# Fitting a nanobody to an aromatic and polar surface

Aromatic rings offer a binder broad surfaces to pack against, but when they lie among polar and charged groups, covering them risks burying an atom that needs a hydrogen bond. This site posed that problem, mixing tyrosines, a phenylalanine and a tryptophan with serines, amides and an arginine. It belonged to an aggregation promoting factor-like surface protein from Lactobacillaceae, possibly a single domain of it.

Target sequence: MNYTPKTTTTSSYSSTATGSEASAKAWIASKESGGSYSARNGQYVGKYQLSSSYLNGDYSAANQERVADNYVKSRYGSWSAAKSFWQANGWY

Starting nanobody (VHH): QVQLVESGGGLVQPGGRLRLSCAASGFDFSIAVMQWYRQSPGTERELVAAINEGGDKTDYGDSVKGRFTISRDNAKTTVYLEMNSLKPEDTATYYCSAIWYGKTYWGRGTQVTVSS

Backbone model:
């Protein structure tokens, strides 16, 4: 295969989670998938085990991160709150 | 404004059934976690049941597992609690709640009284 110079194609998405929020996000990812973007469980896909309908056909790691951050913000307001809910209920 | 209006409470004999409804408006019901809590005088509110937006993930308080069923109808923006095999200890005010955009919203409650 010919060498192709690396195009500066950077993921356009950077998670807003830092500090304790990043820790809570990682905790949930570990519980849901072990951190794997390729995990499958029925309609739930990827690192954060979101419904495939939320991913809208884009299963890329960048989209999984974007959709997970938006999902948690829109439901719980924060990853820490999502973790607390998960600890009480076994899902988020 | 967010509104949660419970109905279906009443007086029922032990072993009886009731179905509670909670009509919701003023938020995007399709992405909200919906819950039922209950509270007896002199106690803290306790979780009775929770349901995710799709209806496929639920949780129940230990004392109601196997007797109560939470469900939702997203087209009607309504959450339900079917209560079977009711016991005197189920007597409480039952509250509908919604988790949405980092806040928890509460209805005014409906009274359930289980008494012979």
């Amino acid at each position: 295969m010919n060498y192709t110079p690396k195009t500066t194609t950077t993921s356009s998405y950077s998670s807003t989670a830092t500090g304790s929020e990043a820790s809570a996000k990682a905790w949930i990812a570990s519980k849901e998938s072990g951190g794997s973007y390729s995990a499958r469980n029925g309609q739930y896909v990827g690192k954060y085990q979101l419904s495939s309908s939320y991913l809208n056909g884009d299963y890329s790691a960048a989209n999984q991160e974007r959709v997970a951050d938006n999902y948690v913000k829109s439901r719980y307001g924060s990853w820490s709150a999502a973790k607390s809910f998960w600890q009480a209920n076994g899902w988020y | 404004q967010v509104q949660l209006v419970e109905s279906g409470g009443g007086l029922v004999q032990p072993g009886g059934r009731l179905r509670l409804s909670c009509a919701a408006s003023g938020f995007d019901f399709s992405i909200a976690v919906m819950q039922w809590y209950r509270q007896s005088p002199g106690t803290e509110r306790e979780l009775v049941a929770a349901i995710n937006e799709g209806g496929d993930k639920t949780d129940y308080g230990d004392s109601v597992k196997g007797r109560f069923t939470i469900s939702r109808d997203n087209a009607k923006t309504t959450v339900y609690l079917e209560m079977n095999s009711l016991k005197p200890e189920d007597t409480a005010t039952y509250y509908c709640s919604a988790i949405w955009y980092g806040k928890t919203y509460w209805g005014r409650g409906t009274q359930v009284t289980v008494s012979s």

No experiment lies behind the structures or the rankings here; all are computed predictions. Residues are numbered sequentially along each chain, not by an antibody scheme.

The starting nanobody met the target with all three binding loops, CDR1, CDR2 and CDR3. Each design was made from, and compared with, the best so far, called the incumbent.

## 1. Position 99 in CDR3

Swapping the binder's Ile99 to Val gave a design that ranked lower. Isoleucine had packed against the target's Tyr76 and Phe85, whereas the variant had no reliable binding pose. Valine is one carbon shorter and may have fallen short of those rings.

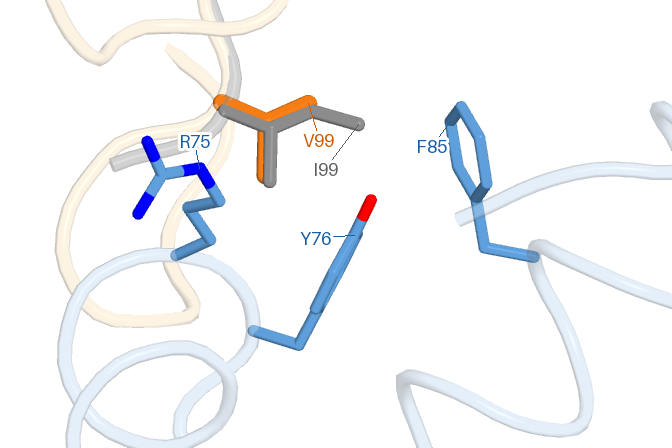
Ile99 to Val beside target Arg75, Tyr76 and Phe85, with the old side chain gray, the new one orange and target residues blue. Only one of the repeated predictions is pictured each time, with dashes for its possible hydrogen bonds; the text follows the consensus of the predictions, so the two can differ.

## 2. Position 59 in CDR2

With Asp59 to Phe, predicted affinity was higher. Both side chains packed on the target's Asn89, but the ring probably offered more surface and spared the cost of stripping water from a carboxylate. The gain came even though the binder's Ile31 lost its backbone hydrogen bond to target Arg75. This design became the incumbent.

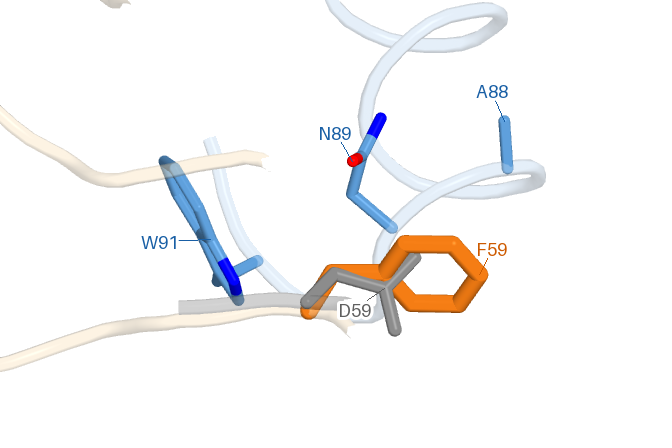
Asp59 to Phe, with target Ala88, Asn89 and Trp91.

## 3. Position 31 in CDR1

Ile31 to Thr left the ranking essentially unchanged. Either residue only grazed the target's Arg75, so trading a hydrocarbon side chain for a smaller, polar one apparently altered little. The incumbent kept isoleucine.

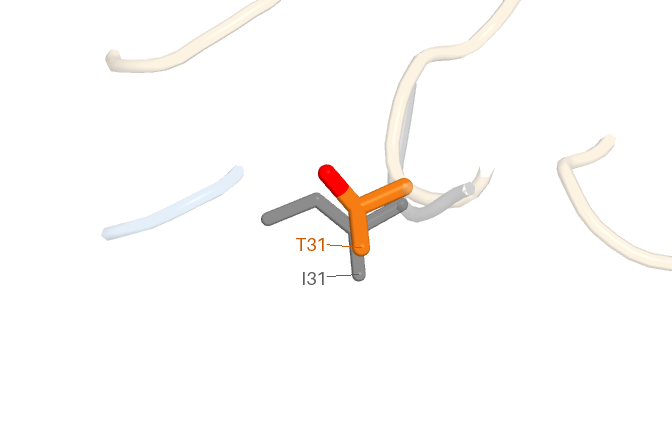
Ile31 to Thr, with no target residue near enough to be drawn.

## 4. Position 35 in CDR1

Changing Gln35 to Arg lowered predicted affinity. Glutamine had lightly touched the target's Phe85 and Asn89; arginine brushed only Phe85, and the binder's Ile99 lost its packing on target Tyr76. The longer, charged side chain may have disturbed the packing nearby.

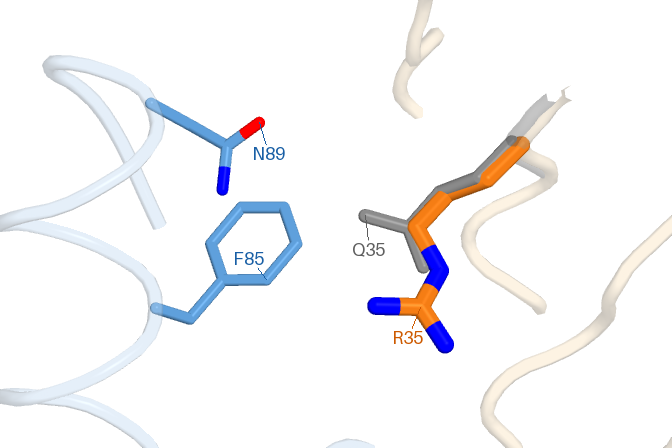
Gln35 to Arg, with target Phe85 and Asn89.

## 5. Position 102 in CDR3

The design carrying Gly102 to Asp ranked lower. Glycine had formed a backbone-to-backbone hydrogen bond with the target's Arg75. In the variant the nanobody sat differently, with aspartate packing on target Asn70 and making a backbone hydrogen bond to Ser74. The original arrangement may have had no room for a side chain.

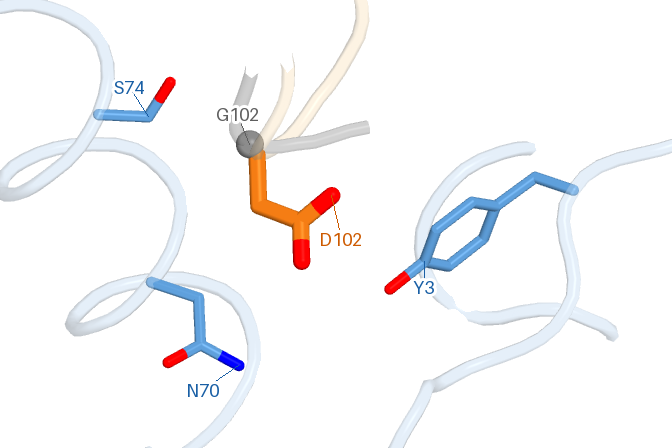
Gly102 to Asp, with target Tyr3, Asn70 and Ser74 and the old binder laid onto the new pose.

## 6. Position 101 in CDR3

Tyr101 to Phe made no appreciable difference to predicted affinity. Phenylalanine preserved both the packing on the target's Ser74 and the main-chain hydrogen bond with it, suggesting that the tyrosine hydroxyl contributed little. The incumbent was retained.

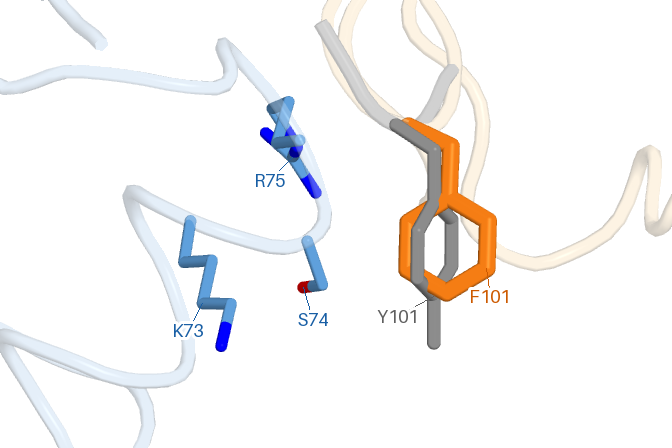
Tyr101 to Phe, with target Lys73, Ser74 and Arg75.

## 7. Position 101 in CDR3

Tyr101 to Val ranked about level with the incumbent. Packing on the target's Ser74 disappeared with the ring, but the hydrogen bond between the backbones survived. This position therefore seemed to work chiefly through its main chain. Tyrosine stayed.

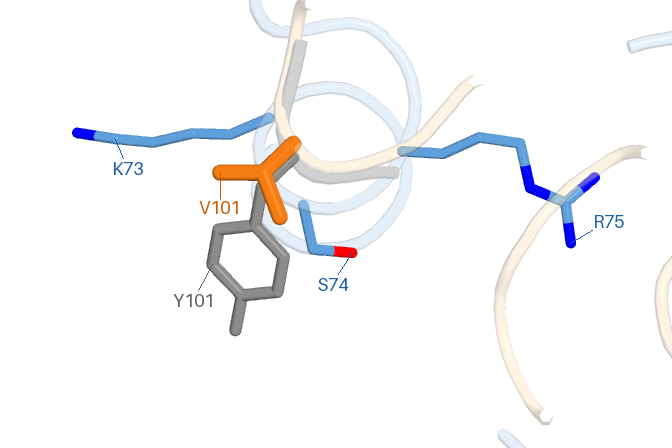
Tyr101 to Val, with target Lys73, Ser74 and Arg75.

## 8. Position 102 in CDR3

Predicted affinity was far lower after Gly102 to Glu. Where glycine had bonded to the backbone of the target's Arg75, the variant could not be placed with confidence. Both acidic swaps had now done harm, perhaps because glycine allowed a close approach or an unusual backbone shape, though charge could also have mattered.

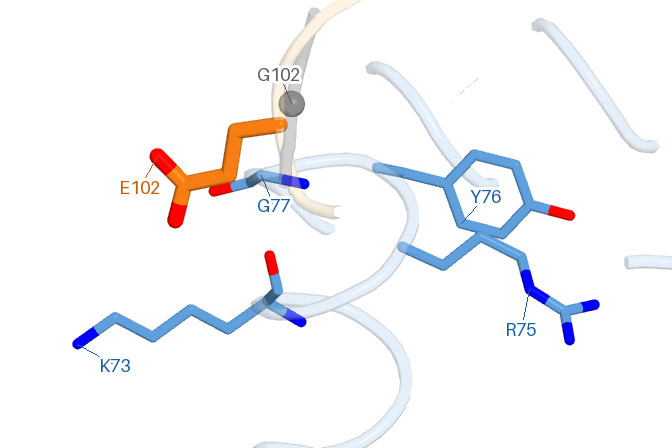
Gly102 to Glu, laid onto the earlier design's pose, with target Lys73, Arg75, Tyr76 and Gly77.

## 9. Positions 52 and 56 in CDR2

Combining Asn52 to Leu with Asp56 to Phe gave a design that ranked far lower. Asparagine had packed on the target's Trp91, while aspartate had both packed on and hydrogen-bonded to target Tyr44. No dependable pose remained. Neither new side chain could supply such a hydrogen bond, but the loss could not be assigned to either swap alone.

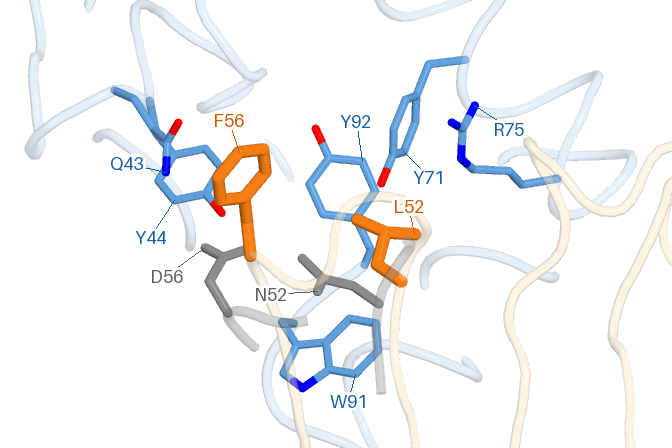
Asn52 to Leu and Asp56 to Phe, with target Gln43, Tyr44, Tyr71, Arg75, Trp91 and Tyr92.

## 10. Position 52 in CDR2

On its own, Asn52 to Tyr sent predicted affinity far lower. Asparagine's fit against the target's Trp91 gave way to an uncertain binding mode. Tyrosine can form hydrogen bonds but is much bulkier, so the space probably suited a compact polar residue, an inference also consistent with the leucine design.

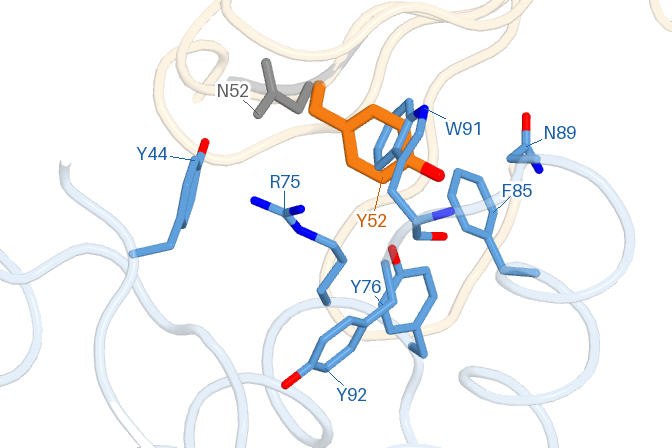
Asn52 to Tyr, laid onto the earlier design's pose, with target Tyr44, Arg75, Tyr76, Phe85, Asn89, Trp91 and Tyr92.

## 11. Position 51 in CDR2

The Ile51 to Phe design ranked far lower. Isoleucine had scarcely reached the target's Trp91, so lost contact hardly explained why the variant lacked a convincing pose. This position usually points into a nanobody's own core, where a ring might have distorted CDR2.

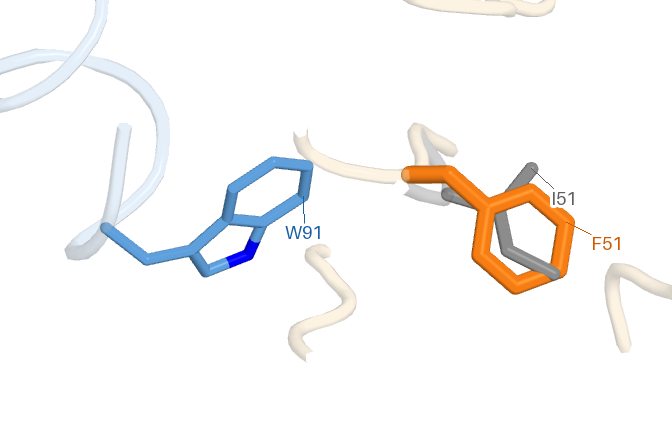
Ile51 to Phe, laid onto the earlier design's pose, with target Trp91.

## 12. Position 54 in CDR2

Gly54 to Phe ranked higher. Glycine had made no lasting contact, whereas phenylalanine packed against the target's Gln43, Tyr44, Ser51 and Tyr54, plausibly covering a patch that had lain unused. Elsewhere, the binder's Ile31 recovered its backbone hydrogen bond to target Arg75, and the binder's Ala50 now packed on target Trp91. The new incumbent carried Phe54 and Phe59.

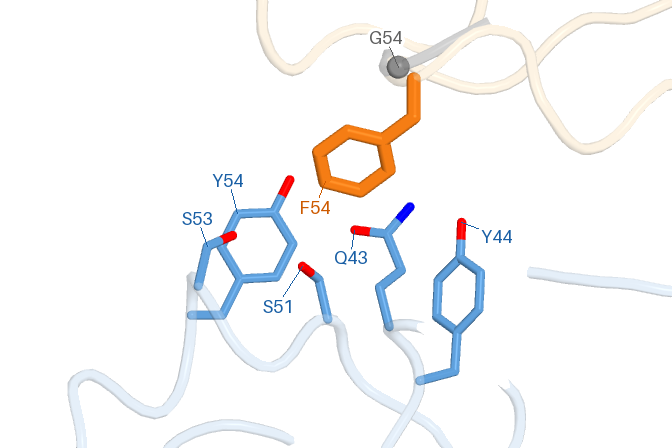
Gly54 to Phe, with target Gln43, Tyr44, Ser51, Ser53 and Tyr54.

## 13. Position 54 in CDR2

When the binder's Phe54 to Thr swap was made, predicted affinity was far lower. Threonine kept only a faint touch on the target's Tyr44 and lost the ring's other contacts. Like glycine, it was presumably too small to span the patch. Phenylalanine was kept.

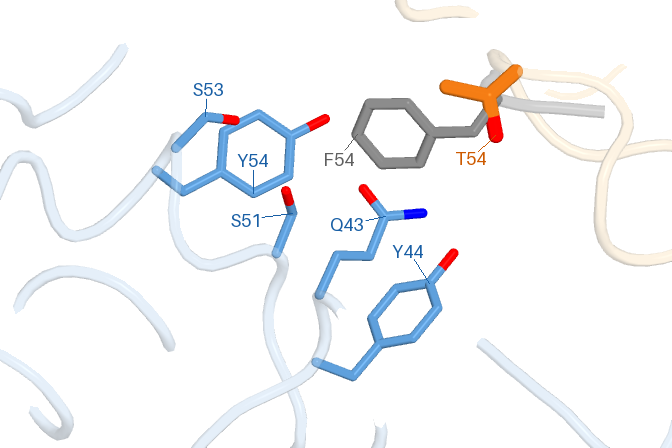
Phe54 to Thr, with target Gln43, Tyr44, Ser51, Ser53 and Tyr54.

## 14. Position 57 in CDR2

Lys57 to Ser ranked below the incumbent. Lysine had packed on the target's Tyr44 and Trp91, but serine reached only Trp91. Lysine's long hydrocarbon stem can lie along aromatic rings, so reach was probably what was lost, although its charge may have helped too.

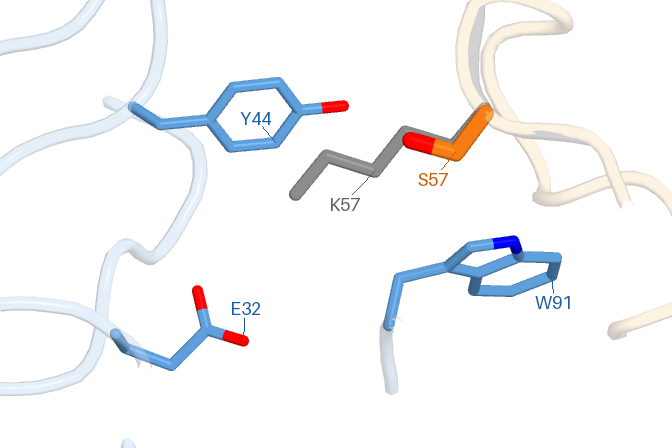
Lys57 to Ser, with target Glu32, Tyr44 and Trp91.

## 15. Positions 50 and 51 in CDR2

Together, Ala50 to Leu and Ile51 to Thr gave higher predicted affinity. Alanine had packed only on the target's Trp91, while leucine extended to Phe85 and Asn89 as well. Threonine, like isoleucine, merely skimmed Trp91, and the binder's Ile31 gained packing on target Tyr71. Fuller hydrophobic packing was a plausible explanation, but neither swap was tested alone. Both passed into the new incumbent.

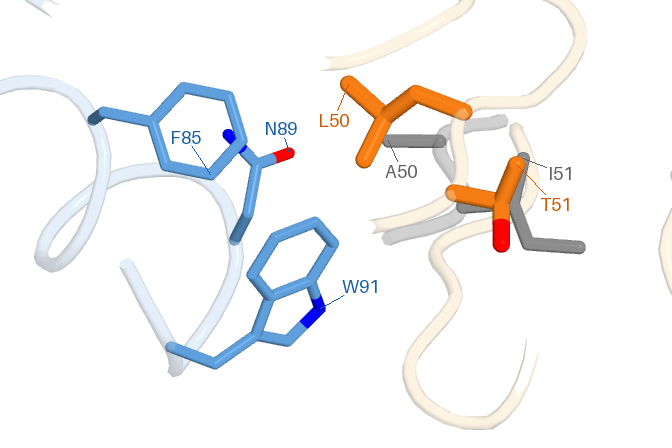
Ala50 to Leu and Ile51 to Thr, with target Phe85, Asn89 and Trp91.

## 16. Position 56 in CDR2 and position 99 in CDR3

Asp56 to Tyr paired with Ile99 to Asp ranked far lower. In the incumbent, Asp56 had hydrogen-bonded to the target's Gln43 and Tyr44 and packed on the latter, while Ile99 had rested on target Arg75 and Phe85. The variant yielded no trustworthy pose. Disrupted hydrogen bonds, a charge placed in hydrophobic packing, or both could have been responsible.

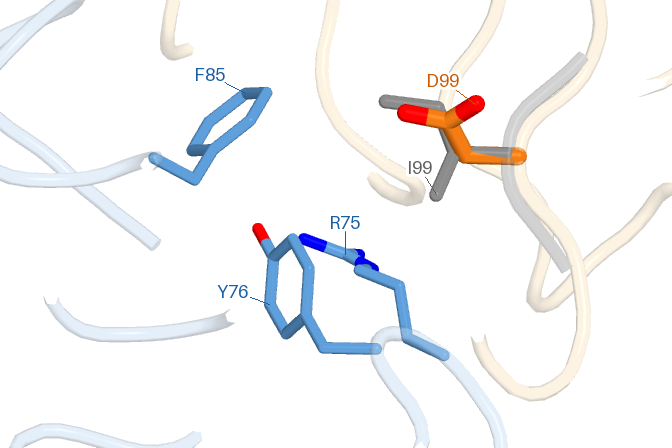
Ile99 to Asp, laid onto the earlier design's pose, with target Arg75, Tyr76 and Phe85.

## The best design and what the target wants

Design 15 was the best overall, carrying Ala50 to Leu, Ile51 to Thr, Gly54 to Phe and Asp59 to Phe, all in CDR2. It ranked far higher than the start, and its interface was predicted with confidence.

Final nanobody: QVQLVESGGGLVQPGGRLRLSCAASGFDFSIAVMQWYRQSPGTERELVALTNEFGDKTFYGDSVKGRFTISRDNAKTTVYLEMNSLKPEDTATYYCSAIWYGKTYWGRGTQVTVSS

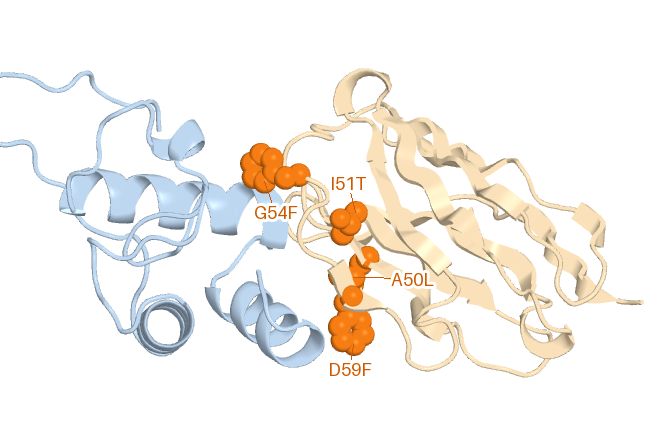
The whole final complex, with the target pale blue, the binder pale orange and side chains that differ from the start as orange spheres.

The predictions favored added hydrophobic surface at particular CDR2 positions. These were a large ring at binder position 54 against target Gln43, Tyr44, Ser51 and Tyr54, a ring at 59 against target Asn89, and, as a pair with Thr51, leucine at 50 against target Phe85, Asn89 and Trp91. They also favored keeping the length of the binder's Lys57 and Ile99.

Polar contacts lay among that packing. In the final model, the binder's Asn52 and Asp56 hydrogen-bonded to target Tyr44, with Asp56 also reaching Gln43. The binder's Glu53 formed a salt bridge with target Arg75 and a hydrogen bond to target Tyr54, though it was never varied; neither were the binder's Val33 and Thr58, which both met target Trp91. Binder positions 31, 101 and 102 held the target's Ser74–Arg75 stretch through backbone hydrogen bonds. Position 101 tolerated other side chains, as did 31 when it was barely in contact, whereas glycine was preferred at 102.

The predictions argued against large rings at binder positions 51 and 52, small residues at 54 and 57, valine at 99, arginine at 35 and acids at 102. Aromatic replacements for Asp56 also looked unfavorable, although they appeared only alongside other swaps.